User: The target is an anti-sigma factor antagonist from Amycolatopsis.

Target sequence: MTSGLTCTWSTPSADTARVEVVGDLEFATAGLLLRLVTDRLADHPGVREVHLDCGEIGFCDSSGLSELLKVHRAVVGTGRRLRLDNRKPALDRLLALTGTARYLTGETTDSRVVRDS

Starting minibinder sequence: SMSMEEIPKAFHYILEKFEENEELSKKKKKQLDKILREKDKGEISEEEYVKRFNEFYEEFMKELEKQ

Modelled complex:
């Protein structure tokens, strides 16, 4: 099955999972990332930290953001921690614009000082 | 009306209601994405973004109440 999104799970250590996310997070691909993460976490009870590698995410709109928020809830709701690694400037701008960066990363984004790169 | 600091909670709430109500999502999602795109492309200022988001939120709440 071919889609605009490819998600690849790996376990670089006993307690850490990495999910490489390649493509677009949008309405047409909604649900794919969440299903992969929830299925794989069920099979890997020892994983305590999940790293989404965001370096190859292309387009992301409100549907894509909703997907990331659902993934965050699913991971954190099981007592695990989520990290969004390698975010490109476009994703960072969306997270800042919507004020969701803290919820998704646990990092404090200075909402009063934004540097344009 | 909401400030820039209050938008995160409102945005989470909007997305939650879009998940729960497909008709609401169909009616309002494009407008929300348009505002986000215009701000991201520098076509509107932060002040205009906050204004447009507040206007959107008022209409969203009105539509939500029609249940």
């Amino acid at each position: 099955m071919t889609s605009g999104l490819t998600c690849t799970w790996s376990t670089p250590s006993a307690d850490t999972a990495r999910v490489e996310v390649v493509g677009d997070l949008e309405f047409a691909t909604a649900g794919l990332l969440l299903r992969l993460v929830t299925d794989r976490l069920a099979d890997h009870p020892g994983v305590r930290e999940v790293h989404l590698d965001c370096g190859e995410i292309g387009f992301c709109d409100s549907s894509g953001l909703s997907e990331l928020l659902k993934v965050h809830r699913a991971v954190v709701g099981t007592g695990r921690r989520l990290r969004l690694d390698n975010r490109k400037p476009a994703l960072d701008r969306l997270l800042a614009l919507t004020g969701t960066a803290r919820y998704l990363t646990g990092e404090t984004t200075d909402s009063r000082v934004v540097r344009d790169s | 009306s909401m400030s820039m600091e209050e938008i995160p909670k409102a945005f989470h709430y909007i997305l939650e209601k879009f998940e729960e109500n497909e008709e609401l999502s169909k009616k309002k999602k494009k407008q929300l994405d348009k505002i986000l795109r215009e701000k991201d492309k520098g076509e509107i200022s932060e002040e205009e973004y906050v204004k447009r988001f507040n206007e959107f939120y008022e209409e969203f709440m009105k539509e939500l109440e029609k249940q």

Model: All structures and binding effects here are computed predictions, not experimental measurements.

User: The first round swaps F11D, L15R, E19V and D33Y into the binder. F11 touches the target's L65 and T98, L15 its L65 and S66, E19 its K70 and R73, and D33 its D61 and S62. Is predicted binding increased, decreased or unchanged?

Model: Greatly decreased, with no reliable bound arrangement. Putting charges on two hydrophobic contact positions in helix 1 is a likely cause, though the four swaps cannot be separated. The starting design remains the parent.

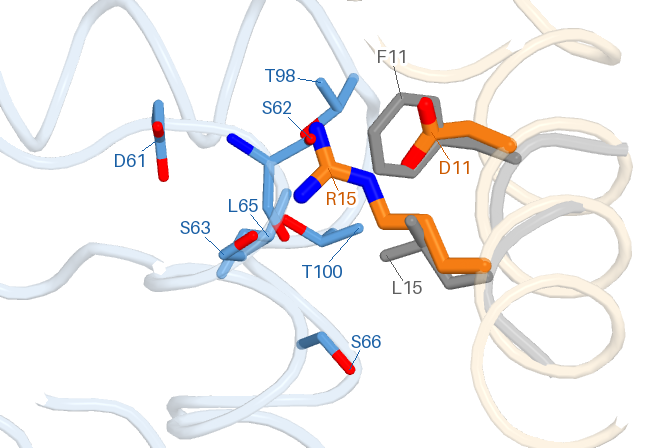
L15R and F11D, overlaid on the parent's pose near target S62, L65, S66 and T98, with old side chains gray, new ones orange and target residues blue. Only one of the repeated predictions is pictured each time, with dashes for its possible hydrogen bonds; the text goes by what most predictions agree on, which may be fewer bonds.

User: Next come H12F, E19A, Q31E and D40L. H12 meets target L69, T100 and Y103, E19 and D40 form salt bridges with target R73 and R93 respectively, and Q31 has no stable contact. Before I order this, is it expected to hurt binding?

Model: No, it is predicted to help greatly, and becomes the parent. F12 keeps histidine's partners and adds a backbone hydrogen bond to target T98. L40 lies against target R93, L94 and L97, A19 touches target K70, and E31 stays free. Better hydrophobic packing probably outweighs the two lost salt bridges, but no single swap can take the credit.

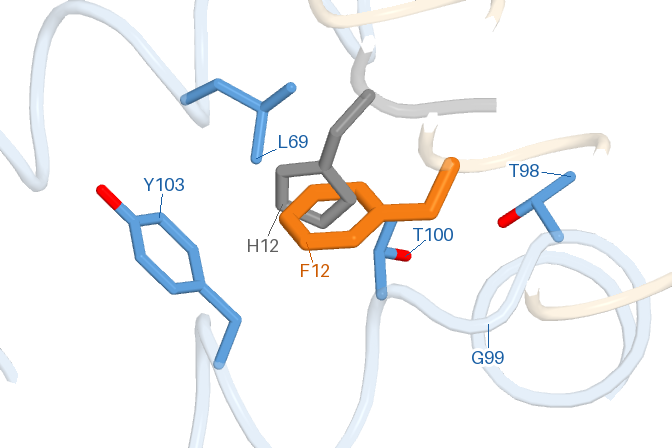
H12F beside target L69, T98, T100 and Y103.

User: Characterise the predicted outcome of K17I in helix 1 with S25M in helix 2. Neither old residue holds a target contact.

Model: Improved binding in the model, so both carry forward. Neither new side chain settles on the target. Binder E22 gains a salt bridge to target K70 and binder K29 leaves target F27, but the contacts offer no clear explanation.

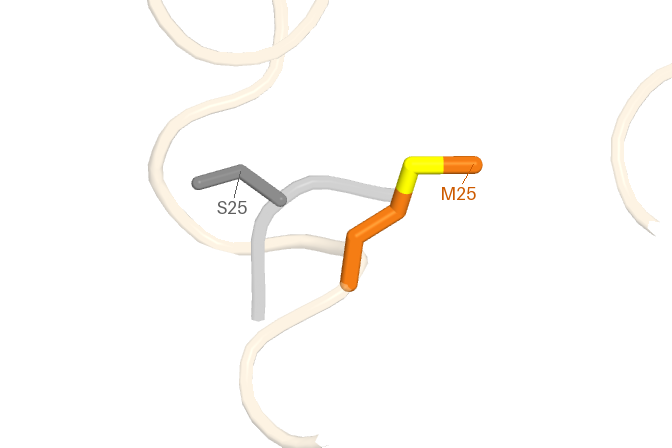
S25M, with no target residue close enough to draw.

User: L15 touches target S62, L65 and S66, while K26 rests on target F27. Gain, loss or no change from L15F with K26F?

Model: A predicted loss, so the parent stays. F26 still meets target F27, while F15 reaches target L69 but loses the backbone hydrogen bond to S66. Binder F12 also loses its bond to target T98. The larger ring at 15 may shift helix 1.

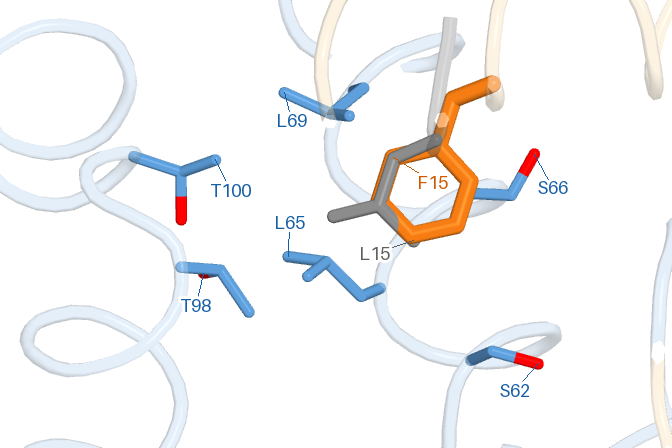
L15F among target S62, L65, S66 and L69.

User: P8, in helix 1, only grazes target A96 through G99. Evaluate the effect of P8A on modelled affinity.

Model: Modelled affinity decreases sharply, so proline stays. A8 touches target G99, but binder F12 loses its hydrogen bond to target T98, and binder L36 leaves target L94. Proline's rigid backbone may help position the interface, despite making so little contact itself.

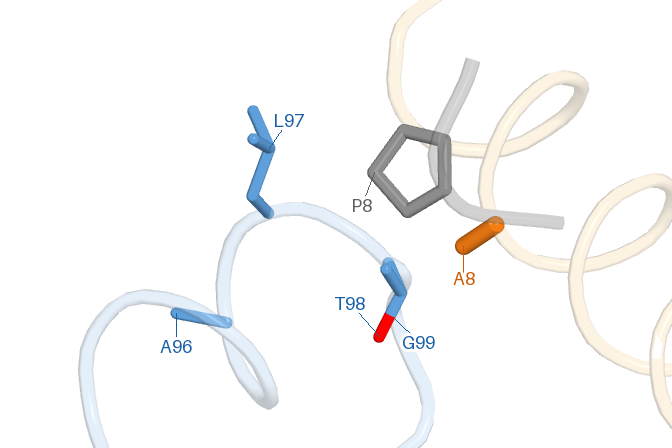
P8A beside target A96, L97, T98 and G99.

User: F12 sits against target L69, T100 and Y103, and L36 in helix 2 against target L94, L97 and T98. Classify the predicted effect of F12E with L36W.

Model: Predicted binding is greatly decreased. E12 keeps the backbone bond but packs only against target Y103, while W36 meets target D61 and L94 and gives up L97 and T98. A charge at one hydrophobic site and excess bulk at the other could both contribute.

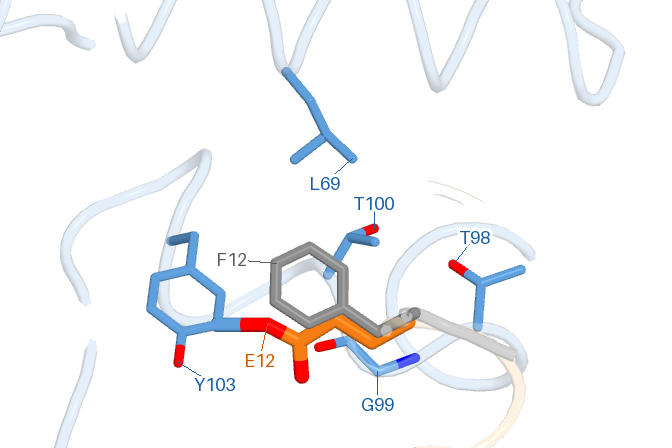
F12E beside target L69, T100 and Y103.

User: In helix 1, E16 brushes target L69 and R73, and F18 rests on target S62. Would E16Q with F18I hurt binding?

Model: Yes, predicted binding suffers. Neither new residue holds a contact, and binder L15 loses target S62 and S66. The F18 ring may support the packing around it, although E16Q could also matter.

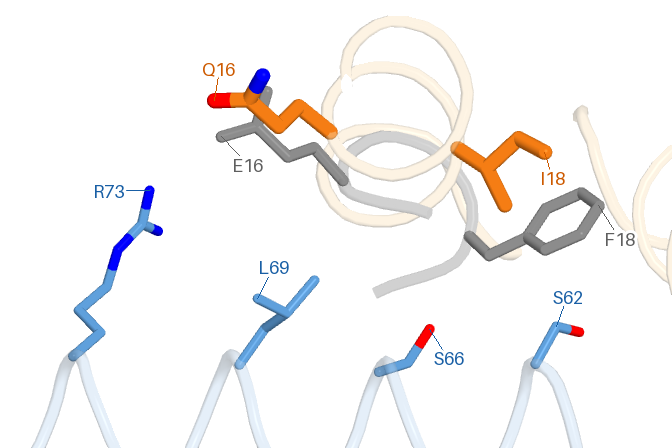
F18I and E16Q near target S62, S66, L69 and R73.

User: Characterise the outcome of F11Y, F18I, L36Q and K39S. F11 touches the target's T98, F18 its S62, L36 its L94, L97 and T98, and K39 its L97.

Model: Severely impaired binding is predicted. Y11 retains target T98, but Q36 keeps only target L94, and I18 and S39 make no lasting contact. The polar replacements in helix 2 probably leave target L97 poorly covered, compounding the loss around target S62.

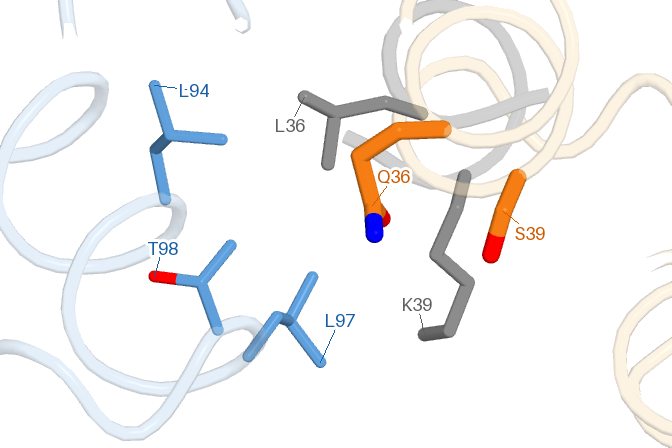
L36Q and K39S facing target L94, L97 and T98.

User: Gain, loss or no change from M4L, F12S, L15D and K39A? M4 skims target L97 and K39 leans on it. F12 covers target L69, T100 and Y103, and L15 meets target S62, L65 and S66.

Model: A large predicted loss, and the binder cannot be placed with confidence. Replacing two hydrophobic contacts with a small polar residue and an acid plausibly removes much of helix 1's grip.

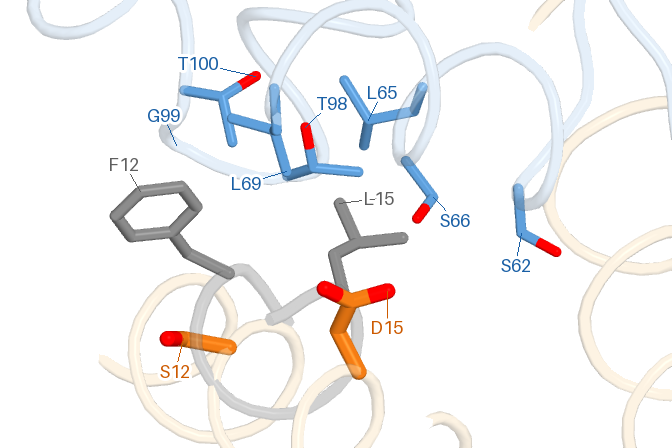
L15D and F12S near target S62, L65, L69 and T100.

User: Evaluate L15M, E16A, R37Q and L40V. L15 contacts target S62, L65 and S66, and L40 target R93, L94 and L97. E16 only brushes target L69 and R73, and R37 target F59.

Model: Computed affinity decreases. Q37 touches target F59 and hydrogen-bonds to the C60 backbone, and V40 trades target L97 for A90 and a backbone bond to R93. However, M15 keeps only target S62, and A16 holds nothing. The new contacts may not repay the lost leucine packing.

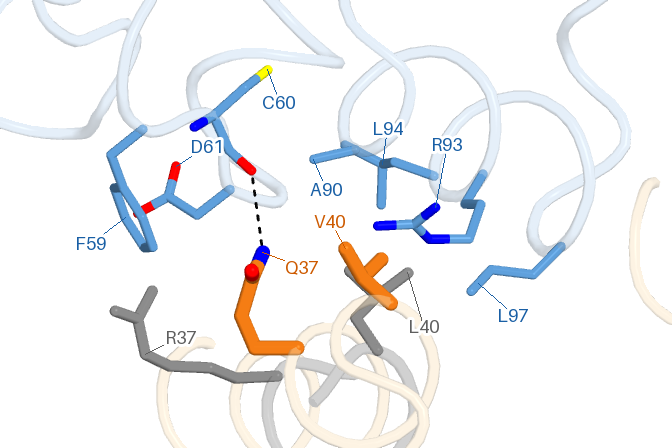
L40V and R37Q near target F59, C60, A90, R93 and L97.

User: R37, in helix 2, scarcely reaches target F59. Classify the effect of R37W alone.

Model: Predicted binding is essentially unchanged, and the parent keeps arginine. W37 does lie against target F59, so that contact may be too peripheral to matter much.

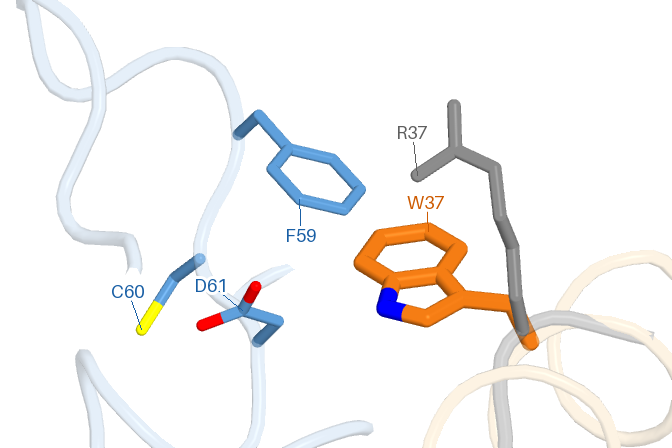
R37W beside target F59, C60 and D61.

User: K29, also in helix 2, makes only glancing contact with target S62 and S63. Before K29S goes on the order sheet, does it hurt binding?

Model: No, it is predicted to help, and this becomes the parent. S29 is just as marginal a contact, but binder M25 now settles on target F27 and S63, while binder E22 loses its salt bridge to target K70. Removing the long lysine may make room for the methionine one turn away.

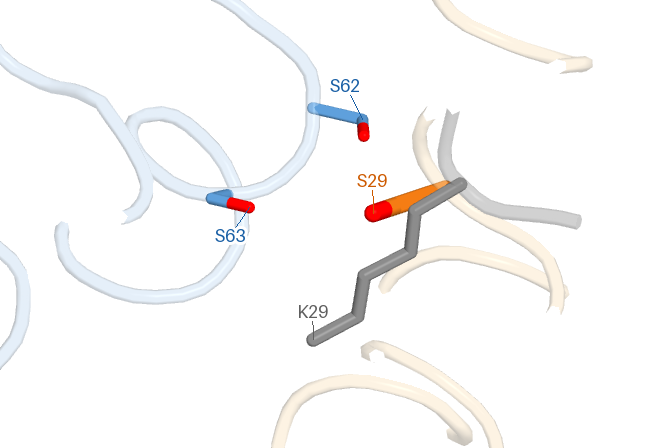
K29S near target S62 and S63.

User: D33 hydrogen-bonds to the backbone and side chain of target S62, but sits near the like charge of target D61. Characterise the outcome of D33R.

Model: Impaired binding is predicted. R33 forms a salt bridge with target D61 and touches F59, but both hydrogen bonds to target S62 disappear. A short hydrogen-bond acceptor seems more valuable here than an opposite charge.

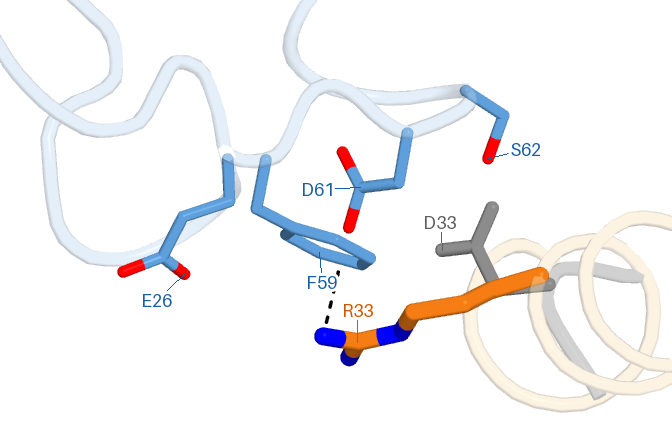
D33R near target F59, D61 and S62.

User: Y49, in helix 3, rests on target L97. Gain, loss or no change from Y49F?

Model: No real change is predicted, so tyrosine stays. F49 keeps the same contact, suggesting that the ring does the work and the hydroxyl is dispensable.

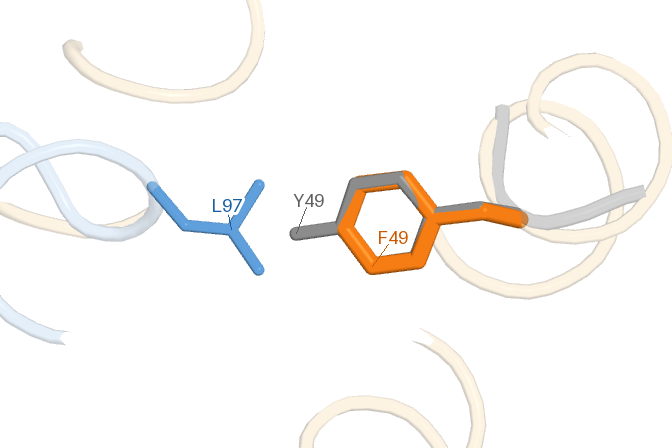
Y49F beside target L97.

User: Evaluate P8K, F12V, E20V and S29L. P8 grazes target A96 through G99, and S29 target S62 and S63. F12 covers target L69, G99, T100 and Y103, and E20 forms a salt bridge with target R73.

Model: Predicted affinity decreases steeply. K8 touches target T98 and G99, and L29 target S62. But V12 retains only target T100 and Y103, and V20 loses the salt bridge. Removing proline is a strong suspect given P8A, and the smaller residue at 12 may add to the damage.

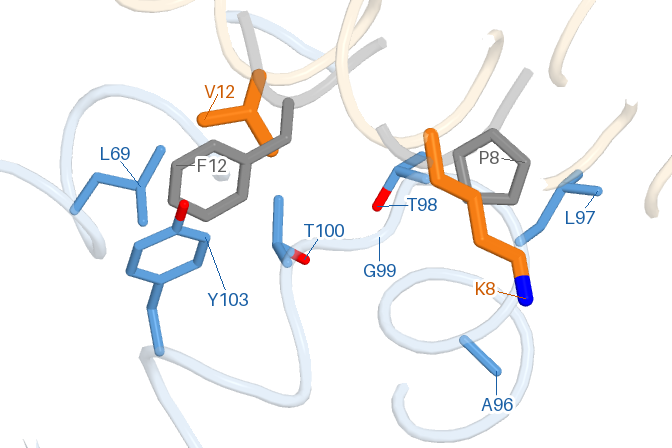
F12V and P8K near target L69, T98, G99, T100 and Y103.

User: Classify the effect of F12I, M25S, D33N and L40D. F12 has those same partners, M25 touches the target's F27 and S63, D33 its D61 and S62, and L40 its R93, L94 and L97.

Model: Predicted binding is decreased. I12 keeps only target T100 and Y103, S25 hardly reaches the target, and D40 forms a salt bridge with target R93 but gives up both leucines. N33 preserves the bonds to target S62 and adds one to D61, so lost hydrophobic packing is the likelier cause.

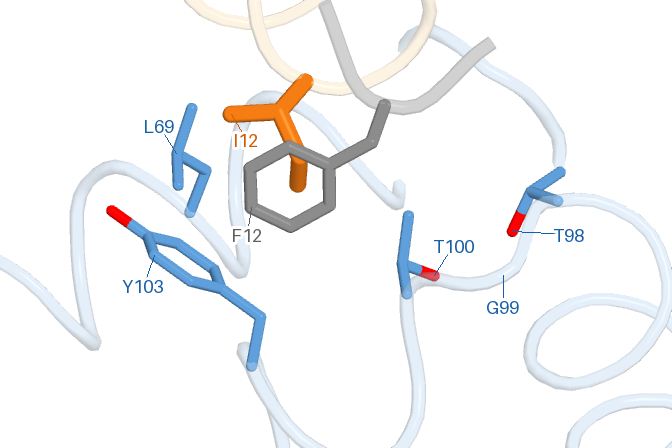
F12I beside target L69, T98, T100 and Y103.

User: F12 presses against target L69, G99, T100 and Y103, while E16 just skims that L69. Would F12Y with E16L hurt binding?

Model: No, the prediction is essentially neutral, and the parent stays. Y12 keeps target L69, T100 and Y103 and the backbone bond to T98, while L16 still only skims the target. Tyrosine's ring apparently supplies the reach that valine and isoleucine lack.

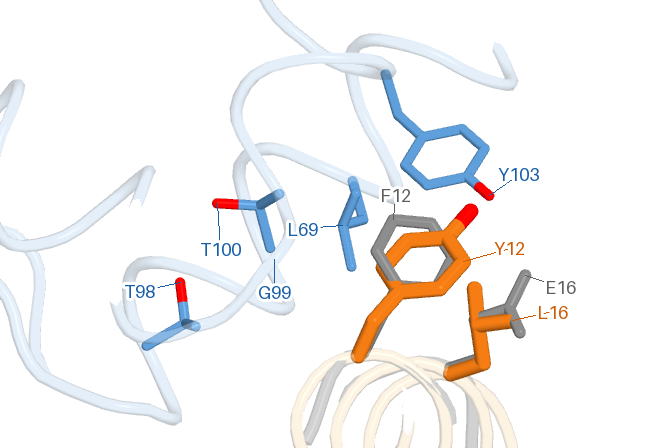
F12Y and E16L near target L69, T98, T100 and Y103.

User: Characterise the outcome of E16K, E20L, L32D and L36F. E16 brushes target L69, E20 pairs with target R73, L32 grazes target S62, and L36 sits against target L94, L97 and T98.

Model: Severely impaired binding is predicted, with no dependable pose from which to read contacts. An acid at 32, extra bulk at 36 and removal of the salt bridge could each contribute.

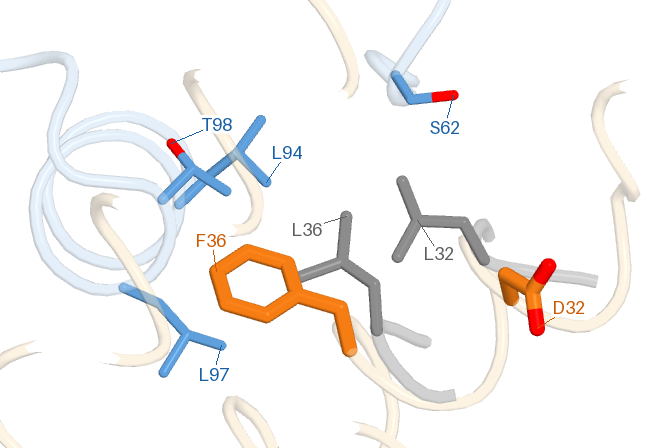
L36F and L32D, overlaid on the parent's pose near target S62, L94, L97 and T98.

User: Which design comes out best overall?

Model: The parent established by K29S, which also carries H12F, K17I, E19A, S25M, Q31E and D40L. It is predicted to bind far better than the start, with a confidently modelled interface.

Final sequence: SMSMEEIPKAFFYILEIFAENEELMKKKSKELDKILREKLKGEISEEEYVKRFNEFYEEFMKELEKQ

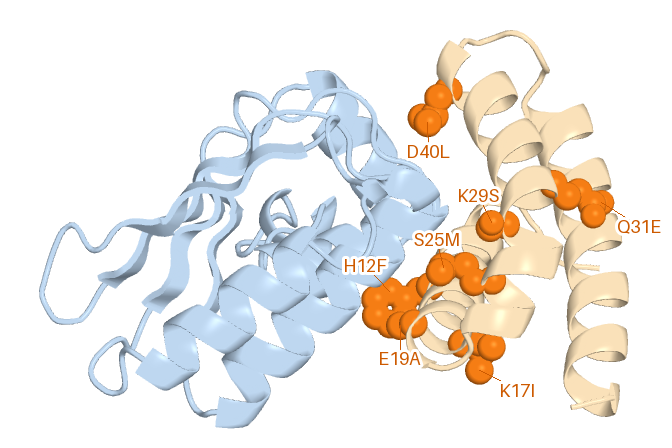
The final complex, with the target pale blue, the binder pale orange and side chains that differ from the start as orange spheres.

User: What does this target want from a binder?

Model: The predictions favor well-fitted hydrophobic packing from two helices. On binder helix 1, that means phenylalanine or tyrosine at 12 against target L69, T100 and Y103, and leucine at 15 against target S62 and L65, supported by binder F11 and F18. Proline at 8 matters far more than its contacts suggest.

On helix 2, they favor leucines at 36 and 40 over target L94 and L97, aspartate at 33 to hydrogen-bond with target S62, and a small residue such as serine at 29, alongside methionine at 25 reaching target F27. On helix 3, either tyrosine or phenylalanine at 49 covers target L97.

They disfavor charged or small polar residues at the hydrophobic positions, larger rings at 15 or 36, and giving up packing or hydrogen bonds to win a salt bridge. The preferences at 8, 29, 33 and 49 rest on single swaps, while the others are inferred from combinations and are less certain.